# Fitting a minibinder to a GST C-terminal domain-containing protein

A phenylalanine sits next to last in the target's chain, on a loop, with binder side chains gathered around its ring. The target is a GST C-terminal domain-containing protein from Tetrapisispora blattae, possibly just one domain of it, and the binder has 89 residues. All structures and effects on binding described here are computer predictions, not laboratory measurements.

Target sequence: MSQGTLFVNDFPRGIVAKRLVEFYNLDVKIESTSSPTFIKEFPLKRIPVFITSDGVKLQEMTPLSIYLANFISDKKVKAQLLSEGNILDQALQGKWMSLSNTDFFTCAANIFYMSVGNWQYYEELDEKFWKEVNAAASVFEERLSKNNYLVNDNITLADLITGVQWAFSFQHILGEEFRSKYPSIEPWVRRVIGEPILKEQFKDFKLLEKNCDSKFH

Starting binder: SYLKDVVMFIQPSGYVKKVARATLKFVEEKGGAEKVTVEEIKDYLRKEGFKLNSNMIRFIEMMHDALKDKEDFKKIKEVAKEEETYTYL

Backbone model:
Amino acid sequence: MSQGTLFVNDFPRGIVAKRLVEFYNLDVKIESTSSPTFIKEFPLKRIPVFITSDGVKLQEMTPLSIYLANFISDKKVKAQLLSEGNILDQALQGKWMSLSNTDFFTCAANIFYMSVGNWQYYEELDEKFWKEVNAAASVFEERLSKNNYLVNDNITLADLITGVQWAFSFQHILGEEFRSKYPSIEPWVRRVIGEPILKEQFKDFKLLEKNCDSKFH
Amino acid sequence: SYLKDVVMFIQPSGYVKKVARATLKFVEEKGGAEKVTVEEIKDYLRKEGFKLNSNMIRFIEMMHDALKDKEDFKKIKEVAKEEETYTYL
């Protein structure tokens, strides 16, 4: 392979990297987490990860997705997704991707982990995670109540990456009660997952009716 | 199809893997998913010592539906037997 090998599954953090390769026909080999190379070379066992053709290891969803998007041959698409030539928009992309991945999705994922018995249920942590998820939602709601997209008037990589995290959260964690408090987020999620690059991945998208309840009985 | 959702619950949790394996055993013993109800599966799991919450009940509902398809049944059985737990979504 001329560019290298992407190791990924269908977990939310891996979807955009995988779809960038598949949808834009990037010269990248895709392997699963069962790959002997993945098991040997990436001890954190997290996805997405990448090995360049000359042996450099890349990790973390955000920088890896930026790297892959730079191989898009359509210059107009590449410039729009990466905000080429606009350093403020590039910084705003970094802002939204970081905010979503750390302040929002880390907490949302921890709620999910408790709800499926990955972690023991702890009431104080559950309350903290819900508080953090709501705080992050208010920031997204403010932007999205006034704008169709996160960075500018067009879809960018930040919308794709963060929209997938919000889509997963609306499928499995955040119910109608939550969505009604932040009514501008779901329309934006639907705009994002409706994009050609994502629509097949999300063709069976279904909203969760009630907020996830992590407490076991 | 609920296959993707079912896989997404199983892969990050050893507890869900145990629930899935017990459910598969019960469904196979009864001759298929169409031969049992969600309530019968829940009763079996509680008798086997599993505690449930609303999200696990939702998992059971999705799994019951997915197990009606022959190919999805095979895929779920494969995923439920995986040793690795991927705890980072």

That phenylalanine is target F216. Each mutant below carries substitutions in the binder and is compared with the running best, initially the starting design.

## L52R and L89I

Binder L52, in a loop, makes a backbone hydrogen bond with target H217. L89, the binder's last residue, nestles among target F11, P12, F105, F112, Y113 and F168, with backbone bonds to R13 and Y113.

The mutant comes out far ahead in the prediction and becomes the running best. Both positions keep their backbone bonds, and I89 now reaches target A109. Isoleucine branches closer to the backbone than leucine and may fill this hydrophobic pocket better, though the pair alone cannot assign credit.

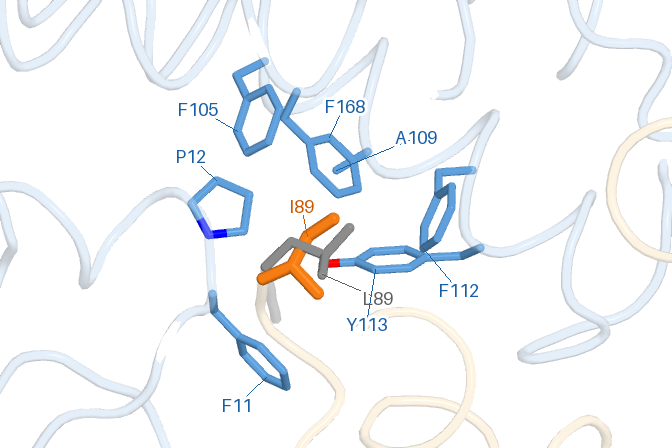
L89I among target F11, F105, A109, F112, Y113 and F168, with the old side chain gray, the new one orange and target residues blue. The close-ups each come from a single predicted structure, whose polar contacts are dashed; some don't hold up in repeat predictions, and the text doesn't count them.

## G14P and N53S

Binder G14, in helix 2, has no lasting contact with the target. Loop residue N53 hydrogen-bonds to the backbone of target S115 and S214 and lies against F216.

This pair outperforms the running best in silico and is carried forward. P14 only grazes target N118. S53 keeps the bond to S115, and neighboring binder S54 gains a backbone bond with target D213. Serine may let the loop settle closer, or proline may stiffen the start of its helix; either could account for the gain.

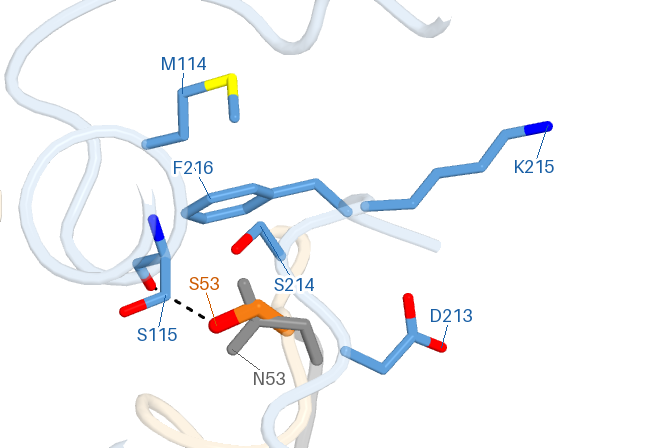
N53S beside target S115, D213, S214 and F216.

## D5S

Binder D5, in helix 1, rests against target H172 and hydrogen-bonds to it.

Serine is predicted to be tolerated, with no clear gain, so D5 stays. S5 merely brushes target Q171 and H172, which suggests that the lost hydrogen bond contributes little.

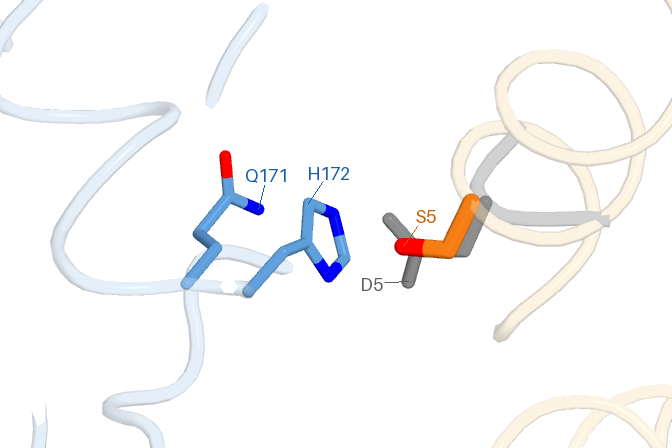
D5S near target Q171 and H172.

## S13Y and Y15S

Binder S13, in the loop after helix 1, hydrogen-bonds to target N118 and the backbone of V116. Y15, in helix 2, lies against target G117 and F216.

The mutant comes out behind in the prediction and is dropped. Y13 reaches target F112 and Y113 but loses the serine's hydrogen bonds. S15 bonds to the V116 backbone but no longer touches F216. Either loss could outweigh the new contacts.

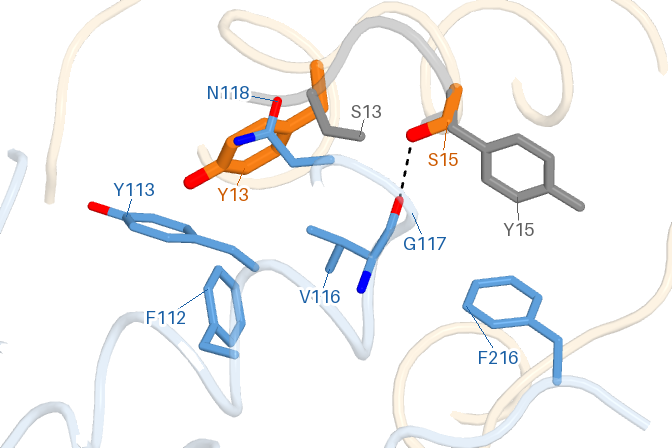
S13Y and Y15S around target F112, Y113, V116, G117, N118 and F216.

## R58I and Y88Q

Binder R58, in helix 4, hydrogen-bonds to target H172 and the backbone of Q171, and leans on L208. Y88, in the binder's tail, lies against target R13 and R46.

Together the substitutions are predicted to be severely damaging, and neither is kept. I58 cannot make side-chain hydrogen bonds and scarcely reaches L208. Q88 bonds to target R46 but leaves R13. Losing arginine's polar reach or tyrosine's broad face could each be responsible.

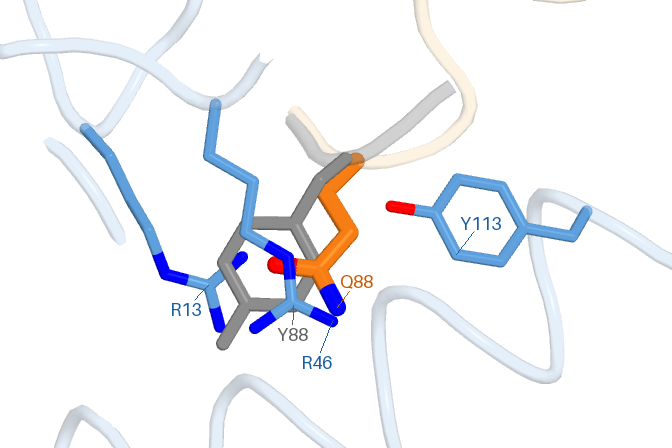
Y88Q with target R13, R46 and Y113.

## F9Y

Binder F9, in helix 1, sits against target F112, V116 and H172.

Tyrosine underperforms in silico, so F9 remains. Y9 keeps those neighbors and adds a hydrogen bond to H172, while binder R58 loses its own bond to that histidine. The hydroxyl may be awkward in a largely nonpolar spot, and it seems only to replace an existing bond.

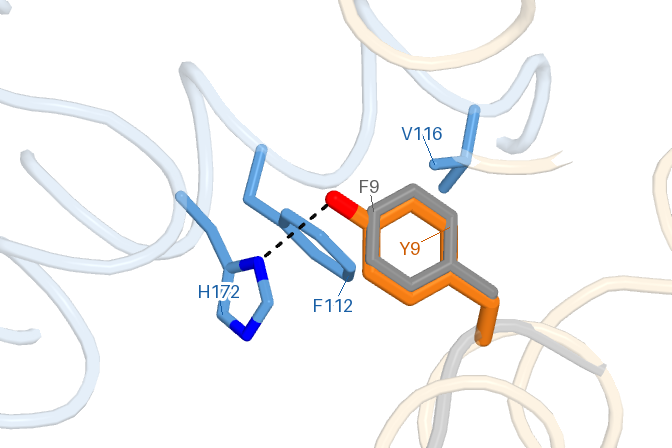
F9Y against target F112, V116 and H172.

## I89L

Binder I89 fills the pocket lined by target F11, P12, F105, A109, F112, Y113 and F168. This substitution restores the original leucine.

In the prediction the mutant falls behind, and isoleucine stays. L89 keeps the backbone bonds but misses target F105 and A109. The two side chains are isomers, so shape probably decides the matter. This single change supports crediting isoleucine with at least part of the earlier gain.

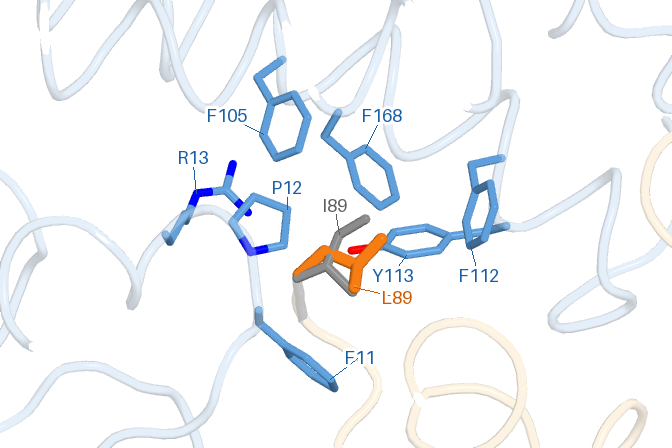
I89L among target F11, P12, R13, F105, F112, Y113 and F168.

## S1R and Y88D

Binder S1, at the chain's start, only skims target D204, while Y88 rests on target R13 and R46.

The pair is predicted to be damaging and is set aside. R1 still hardly touches D204, whereas D88 forms salt bridges with both target arginines. Charge pairs must compete with water and may not repay the loss of an aromatic ring. Both replacements of Y88 fit that reading, but neither comes alone.

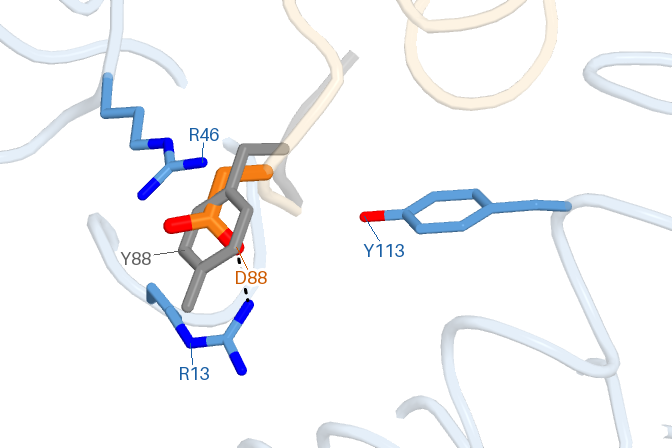
Y88D beside target R13, R46 and Y113.

## R52A

Binder R52 meets target H217 through a bond between their backbones.

Alanine comes out about level in the prediction, and R52 is retained. A52 makes the same bond, so the side chain appears to matter little. This further points to I89 as the useful half of the first mutant.

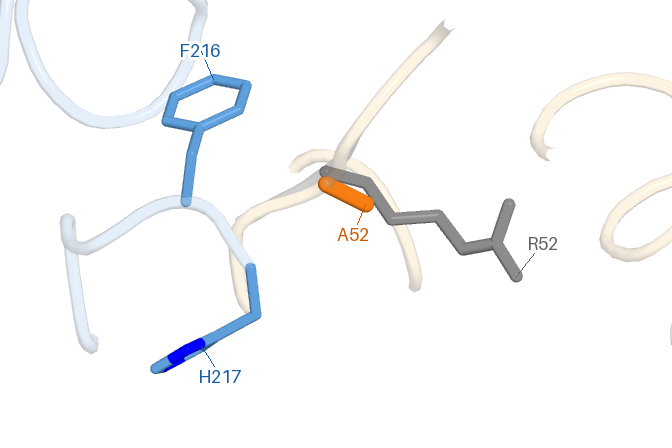
R52A near target F216 and H217.

## K51E

Binder K51, in the same loop, lies along target F216 and H217.

Reversing the charge is predicted to be tolerated, and the running best is unchanged. E51 touches the same residues, probably through the nonpolar stalk that glutamate and lysine share.

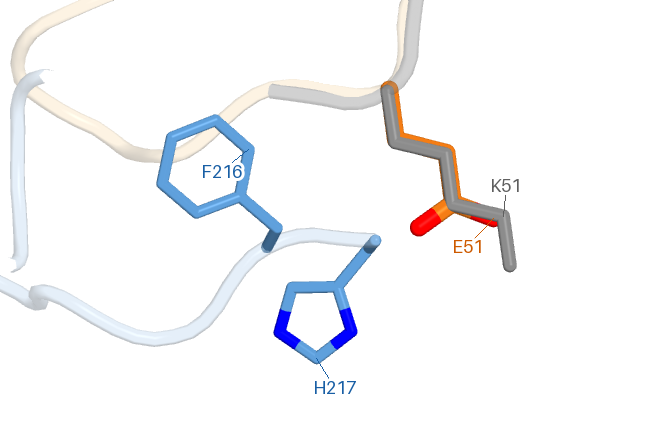
K51E alongside target F216 and H217.

## M8W and M56S

Binder M8, in helix 1, contacts target F11, P12 and F168. M56, in helix 4, contacts target V116 and F216.

This mutant underperforms badly in silico and is discarded. The prediction cannot place it reliably on the target, so its contacts are unknown. Tryptophan might crowd one hydrophobic patch, or serine might leave the other unfilled.

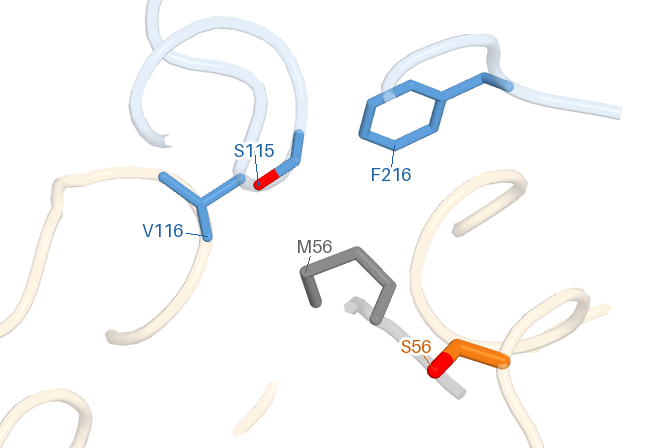
M56S near target S115, V116 and F216, with the mutant laid onto the earlier design's pose.

## P12V

Binder P12, at the end of helix 1, touches target F11, and its backbone bonds to target N118.

Valine is predicted to be advantageous, making this mutant the running best. V12 keeps the backbone bond and now packs against target Y113 instead, while binder M8 gains contact with target F112. Removing proline's backbone constraint may let the helix fit these aromatic residues more closely.

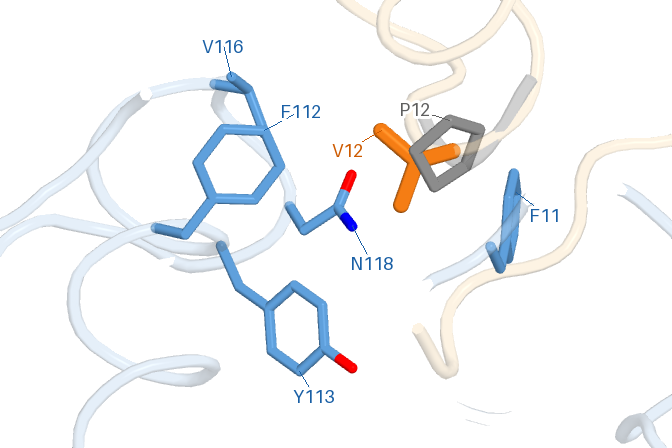
P12V with target F11, F112, Y113, V116 and N118.

## N55R

Binder N55, in helix 4, hydrogen-bonds to target S115 and the backbone of H172.

Arginine comes out far behind in the prediction and is not kept. R55 preserves both bonds and adds contact with target V116, but binder M8 loses target F112 and binder V12 loses target Y113. The longer side chain may disturb the seating of helix 1.

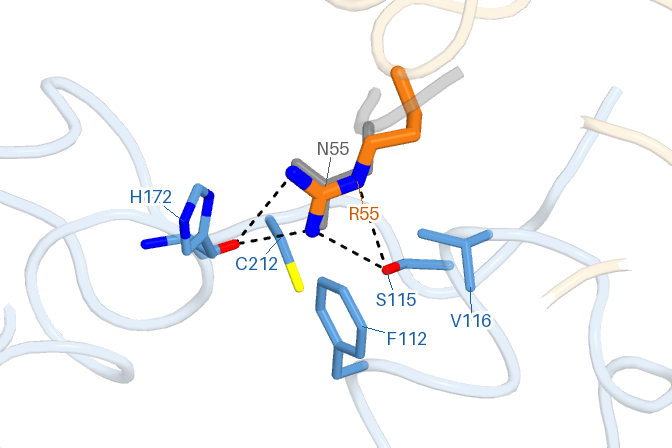
N55R among target F112, S115, V116, H172 and C212.

## Y15A

Binder Y15 lays its side chain against target G117 and F216.

The substitution is predicted to be very damaging, so tyrosine stays. A15 still touches both residues, so the contacts alone do not explain the drop. A methyl group presumably covers much less surface than a ring, which may also bear on the earlier mutant containing Y15S.

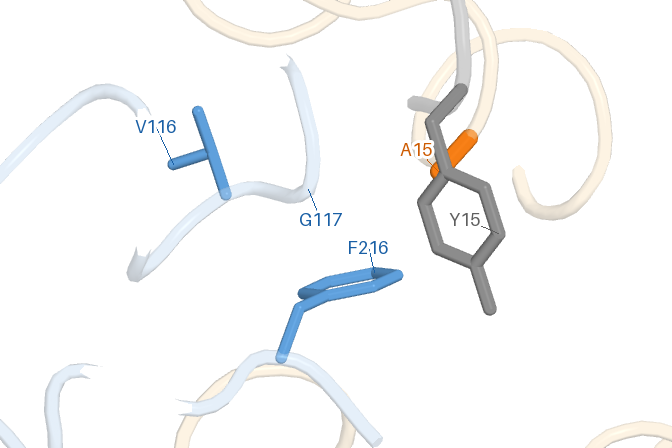
Y15A beside target V116, G117 and F216.

## N55Y

Here tyrosine replaces binder N55, the hydrogen-bonding partner of target S115 and the H172 backbone.

In silico the mutant underperforms by a wide margin, and N55 remains. Y55 presses against target S115 and V116 without either bond. Binder M8 and V12 again lose their contacts with target F112 and Y113. Since arginine keeps the bonds and also fares poorly, excess bulk is the likelier shared cause.

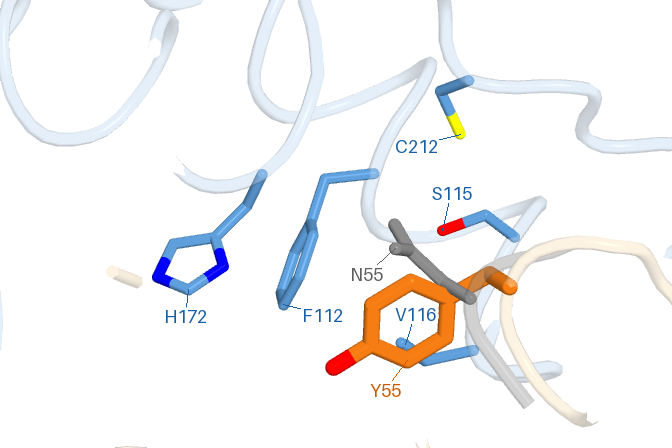
N55Y among target F112, S115, V116, H172 and C212.

## What this target wants from a binder

The best design overall carries P12V, G14P, L52R, N53S and L89I. It comes out far ahead of the start in the prediction, with a confidently modelled interface.

Final binder: SYLKDVVMFIQVSPYVKKVARATLKFVEEKGGAEKVTVEEIKDYLRKEGFKRSSNMIRFIEMMHDALKDKEDFKKIKEVAKEEETYTYI

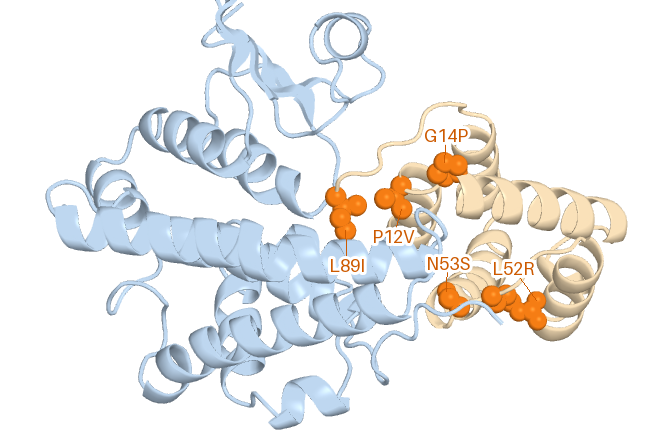
The final complex, with the target pale blue, the binder pale orange and side chains that differ from the start as orange spheres.

The predictions favor well-fitted hydrophobic side chains: isoleucine over leucine at binder position 89, reaching target F105 and A109; valine over proline at 12, against target Y113; and phenylalanine over tyrosine at 9, beside target F112 and V116. They also favor a ring at binder 15, against target F216, and compact, polar asparagine at 55, beside target S115.

Evidence from paired substitutions is less certain, but supports keeping the binder's methionines at 8 and 56, small polar serines at 13 and 53, proline at 14, arginine at 58 and tyrosine at 88. Binder positions 5, 51 and 52 appear more forgiving.

The changes to avoid, by these predictions, are adding bulk at binder 55, trimming 15 and putting a hydroxyl on 9. A new hydrogen bond or salt bridge does not by itself improve predicted binding here; the shape of the side chain seems to count for more.